Reshaping an antibody Fv against a bacterial HIT domain protein

An arginine on a helix near the C-terminus is the most distinctive residue of this site on a bacterial HIT domain-containing protein. Around it lie the rest of that helix, a short stretch of strand from near the N-terminus, and the tail of the chain. The structures and outcomes described here came from computation, and however plausible, none was checked by experiment.

Target sequence: MFTLHSRLEQDTIPVADLGVSRLCMMNDARYPWFILIPRVGGITELYELEQEVLVQVMKESCALAEAMMQAFHGQKMNVAALGNIVPQLHIHHVVRAEGDAAWPAPVWGVGQTEPMGTAQARARIQVLLPELITRLPDLAVA

Starting Fv sequences: VH: QVQLQESGPGLVAPSQSLSITCTVSGFSSIRDEDNWVRQPPGKGLEWLGMILSDGETFYNSALKSRLSISKDNSKSQVFLKMNSLHTDDTARYYCARSKGSAMDYWGQGTTVTVSS VL: DIVLTQSPASLSASVGETVTITCRASGNVNIYVAWYQQKQGKSPQLLVYYTSRLADGVPSRFSGSGSGTQYSLKINSLQPDDFGSYYCQHDLGESVTFGGGTKLEIK

Antibody residues are marked HC for the heavy chain or LC for the light chain, and are numbered sequentially along each. Unmarked residues belong to the target. Each design made one swap in the parent, meaning the best design up to that point, and was compared with it.

At the start, the arginine, R122, formed salt bridges with HC E33 and LC D91. CDR-H1 lay against I13 and P14 on the strand, and CDR-H2 against T118 and A119 at the beginning of the helix. The light chain covered the helix from Q126 onward and reached the tail.

The first design carried LC E94Y, at a CDR-L3 glutamate that had no lasting contact with the target. By the score it was level with the parent. The tyrosine packed against A119 and R122, and small gains appeared elsewhere, but the backbone of LC G93 lost its hydrogen bond to R122. These changes may have cancelled out, and the swap was not kept.

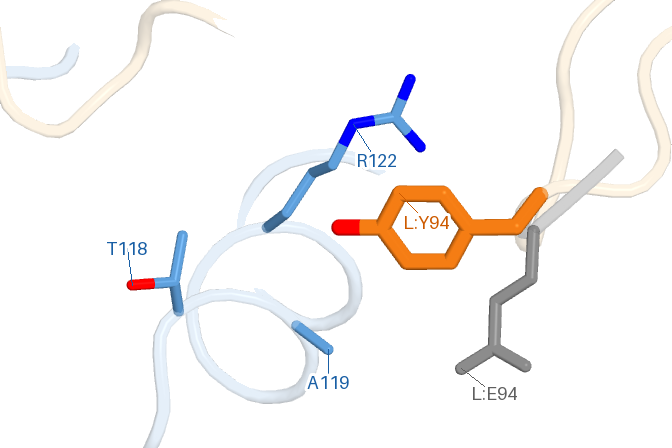
LC E94Y beside target T118, A119 and R122, with the old side chain in gray, the new one in orange and the target's residues in blue. These views use one predicted model apiece and draw its polar contacts as dashes; only those that persist from model to model count as bonds in the text.

HC G100F replaced a CDR-H3 glycine whose backbone hydrogen-bonded to R122 and Q126. The result was a predicted gain, and this design became the parent. In place of those bonds, the phenyl ring packed against R122, I125 and V141, while HC E56 picked up hydrogen bonds to the backbone of T118 and A119. Glycine has no side chain to bury, so the likely benefit was covering a largely nonpolar surface between the helix and the tail.

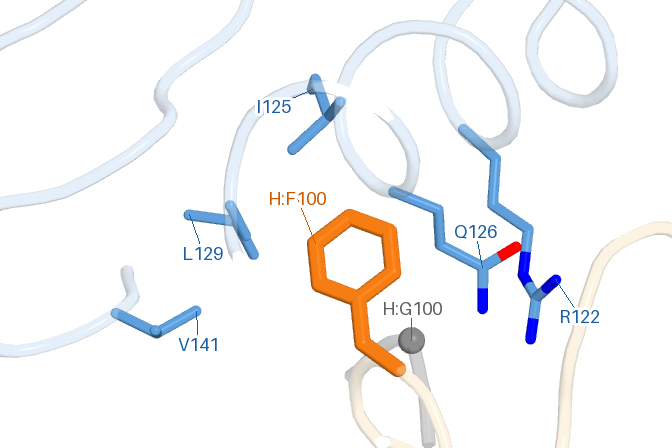
HC G100F with target R122, I125, Q126, L129 and V141.

HC E56D shortened the CDR-H2 glutamate that had just made those backbone bonds. The swap was predicted to be harmless, though no improvement, and was left behind. Aspartate only grazed A119, and HC R31 stopped packing on P14. Since the hydrogen bonds could go at no evident cost, they were probably a minor part of the previous gain.

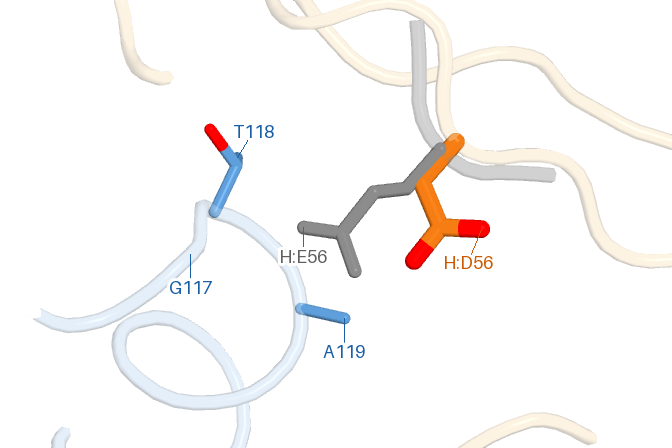
HC E56D near target G117, T118 and A119.

In CDR-H1, HC R31M exchanged an arginine that packed on P14 and hydrogen-bonded to the backbone of P14, V15 and A142. This design was superior by the score and took over as the parent, keeping HC G100F. Methionine gave up the hydrogen bonds and settled against I13, R122 and I125. A flexible nonpolar chain plausibly suited the two isoleucines better, and removing a positive charge near R122 may also have helped.

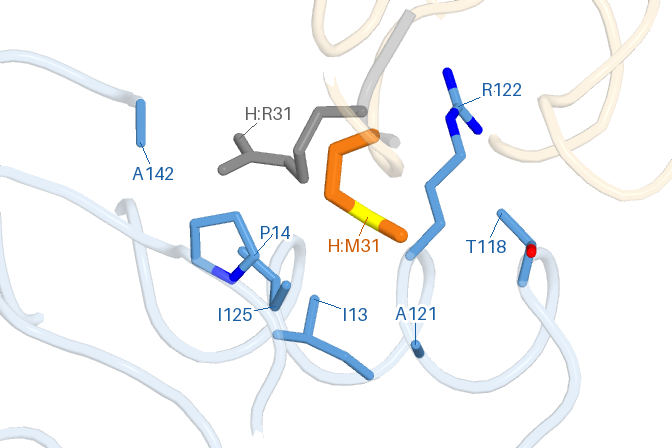
HC R31M among target I13, P14, R122, I125 and A142.

HC K99R altered a CDR-H3 lysine that rested against the target's last residue, A142. Although the charge was conserved, the swap was predicted to be harmful and was dropped. Arginine found no stable contact. HC M31 moved from I125 to T118, and HC F100 lost its packing on R122 and Q126, despite new hydrogen bonds to Q126 from other residues. The broader guanidinium group may have fitted poorly and unsettled the neighboring phenylalanine.

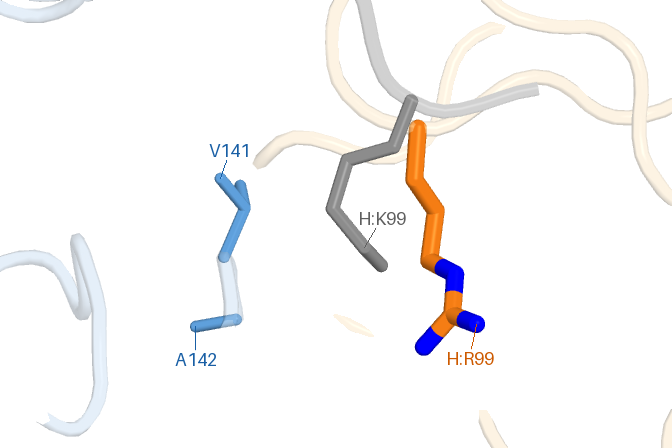
HC K99R next to target V141 and A142.

LC L92Y changed a CDR-L3 leucine that did not consistently touch the target. The score was essentially unchanged, so the parent stayed. Tyrosine just brushed Q126, and the hydrogen bonds around Q126 and R122 were reshuffled. The ring apparently had little to cover. HC M31 again traded I125 for T118, which suggests that this shift alone did not explain the loss with HC K99R.

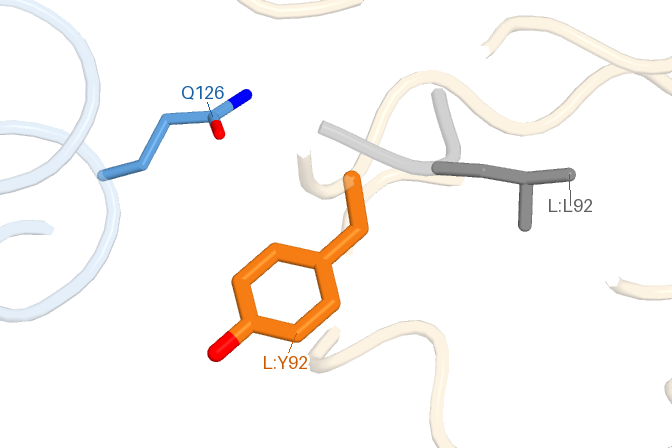
LC L92Y beside target Q126.

HC I30T put a smaller, more polar residue in place of a CDR-H1 isoleucine that packed on P14. Neither a gain nor a loss was predicted, and the swap was set aside. Threonine packed on I13 instead. Both side chains are branched at the beta carbon, and either seemed adequate against the strand.

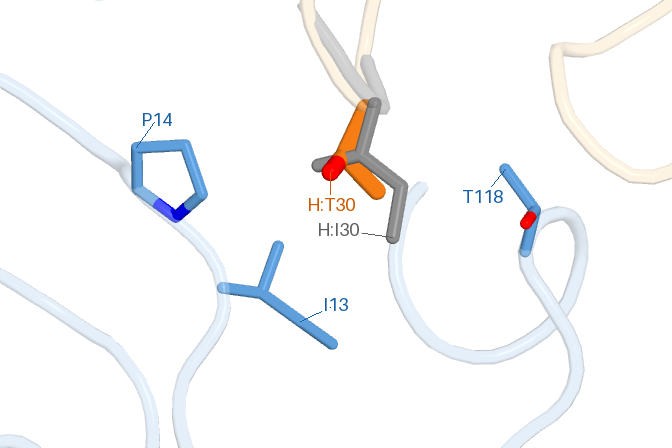
HC I30T with target I13, P14 and T118.

LC D91S removed a CDR-L3 aspartate that formed a salt bridge with R122 and a hydrogen bond with Q126. The design tied with the parent by the score and did not replace it. Serine bonded to Q126 through its own backbone, and the salt bridge was gone. HC E33 still paired with R122, which may be why a second acidic partner was dispensable.

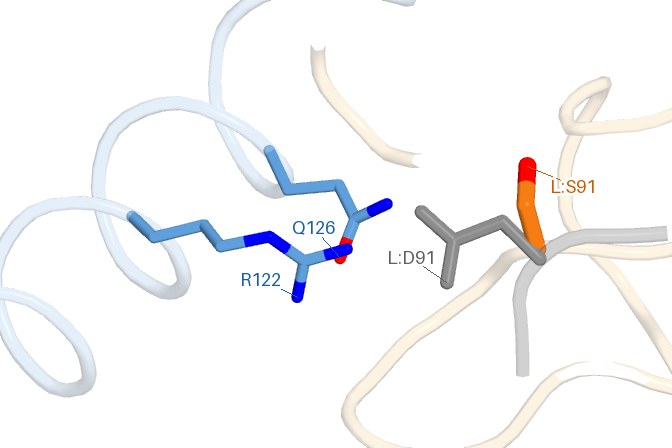
LC D91S facing target R122 and Q126.

LC Y50W enlarged a CDR-L2 tyrosine that lay against V141. The swap was predicted to be neutral and was not carried forward. Tryptophan reached L129 and I133 as well as V141. That looks like a good chemical match, and the contacts do not explain why it brought no gain.

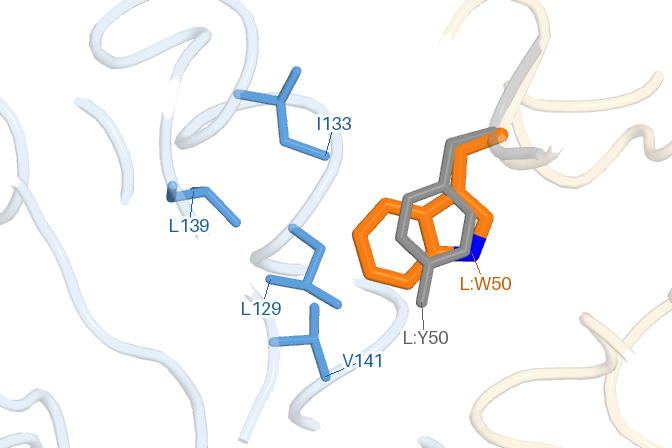
LC Y50W with target L129, I133, L139 and V141.

HC S53Y replaced a CDR-H2 serine that only skimmed T118. The score hardly moved, and the parent was retained. Tyrosine made no more of T118 than serine had, so its extra bulk presumably pointed away from the target.

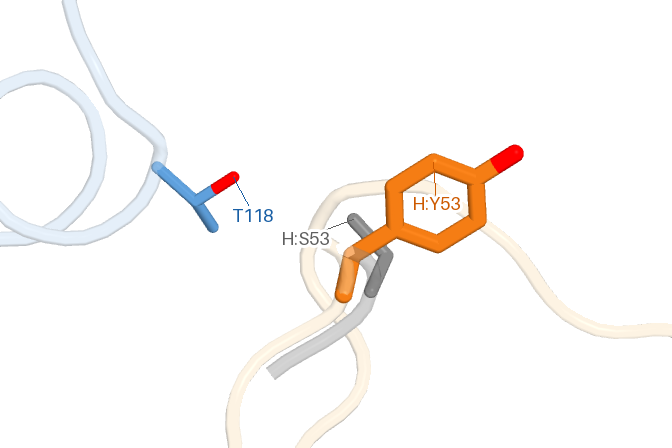
HC S53Y near target T118.

One position earlier, HC L52T swapped a leucine that packed against T118, A119 and R122. This design was inferior by the score and was discarded. Threonine hydrogen-bonded to T118 but lost the leucine's packing. HC I30 gained contact with T118, while HC M31 came off I125, and both HC F100 and LC D91 lost contacts with Q126. A short polar side chain probably left the beginning of the helix poorly covered, and the new bond did not compensate.

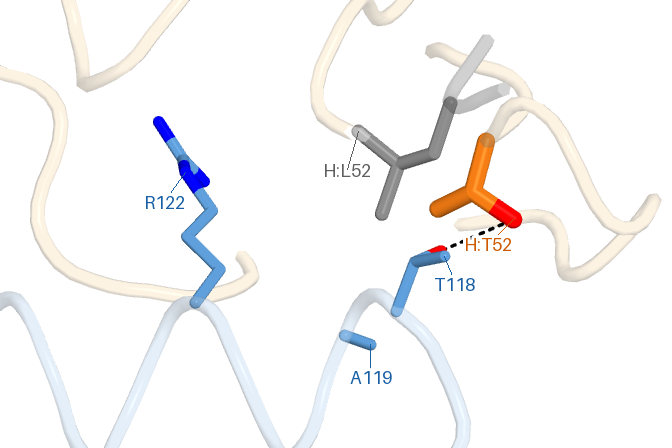
HC L52T against target T118, A119 and R122.

LC R53P changed a CDR-L2 arginine that hydrogen-bonded to the backbone of P137 and L139 in the tail. The outcome was a predicted loss, so the swap was rejected. Proline scarcely reached P137, and across the interface HC F58 no longer packed on A119. Proline cannot donate hydrogen bonds to backbone carbonyls and also restricts its own loop, and either property could account for the result.

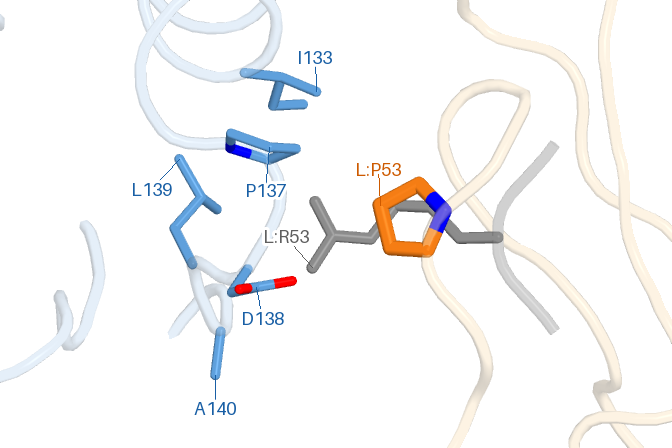
LC R53P with target I133, P137, D138, L139 and A140.

LC Y32W replaced a CDR-L1 tyrosine that packed on Q126 and P130 and hydrogen-bonded to the backbone of Q126. The two designs were comparable by the score, and the tyrosine stayed. Tryptophan kept the packing, lost the bond and added L129, just as HC F100 lost contact with L129. The larger ring may simply have taken over surface that was already covered.

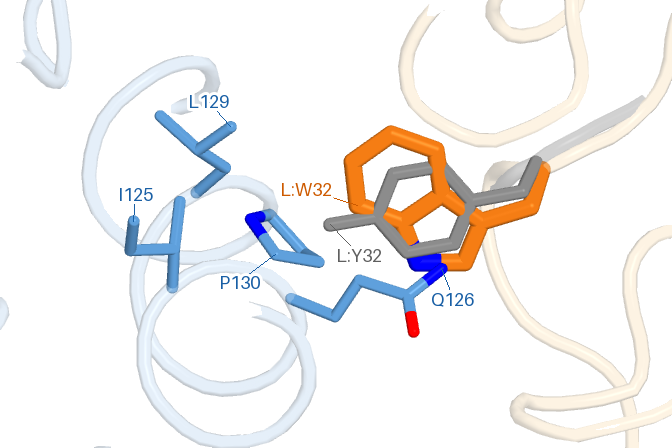
LC Y32W along target I125, Q126, L129 and P130.

HC F100L revisited the CDR-H3 phenylalanine, which in this parent lay against R122, I125, Q126, L129 and V141. The swap was predicted to be harmless but offered no advantage, and was not adopted. Leucine held on to R122, Q126 and L129 while letting go of I125 and V141. Together with the glycine result, this suggested that the position benefited from a sizeable nonpolar side chain, which did not have to be aromatic.

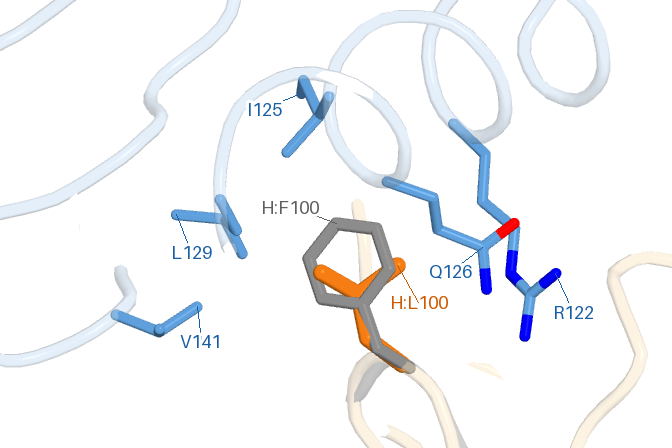
HC F100L with target R122, I125, Q126, L129 and V141.

LC G93N added a side chain to a CDR-L3 glycine whose backbone hydrogen-bonded to R122. No real change was predicted, and the parent stood. Asparagine made no persistent contact, but LC E94 formed a salt bridge with R122. One polar interaction with the arginine appeared to stand in for another.

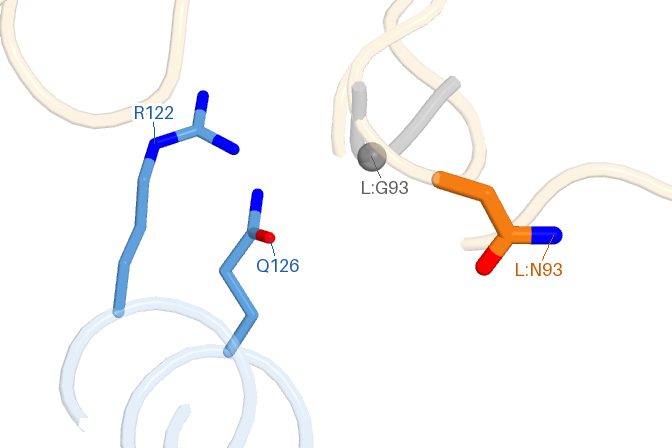
LC G93N near target R122 and Q126.

The best design overall was HC G100F + HC R31M, with the light chain unchanged. It was far superior to the starting Fv by the score, and its interface was predicted with confidence.

Final Fv sequences: VH: QVQLQESGPGLVAPSQSLSITCTVSGFSSIMDEDNWVRQPPGKGLEWLGMILSDGETFYNSALKSRLSISKDNSKSQVFLKMNSLHTDDTARYYCARSKFSAMDYWGQGTTVTVSS VL: DIVLTQSPASLSASVGETVTITCRASGNVNIYVAWYQQKQGKSPQLLVYYTSRLADGVPSRFSGSGSGTQYSLKINSLQPDDFGSYYCQHDLGESVTFGGGTKLEIK

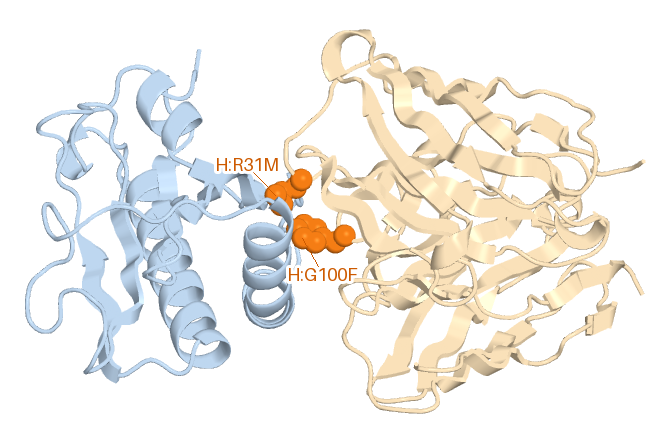
The whole final complex, with the target in pale blue, the Fv in pale orange, and the side chains from HC G100F + HC R31M as orange spheres.

For this target, the predictions favored nonpolar packing around R122 and its neighbors. That meant a large hydrophobic residue at HC 100, either phenylalanine or leucine, against the middle of the helix, and methionine over arginine at HC 31, against I13 and I125. They also favored keeping HC L52 over T118 and A119, HC K99 beside A142, and LC R53 bonded to the backbone of the tail. Tyrosine and tryptophan served equally well at LC 32 and LC 50. HC E33 and HC D54 provided polar contacts with R122 and T118, but neither was swapped, so their importance remained untested.

The predictions argued against glycine at HC 100, threonine at HC 52, arginine at HC 99 and proline at LC 53. They gave no reward for adding aromatic rings at HC 53, LC 92 or LC 94, and the individual polar contacts of CDR-L3 with R122 appeared replaceable. The modelled gains came from covering nonpolar surface at the center of the site, even at the expense of hydrogen bonds.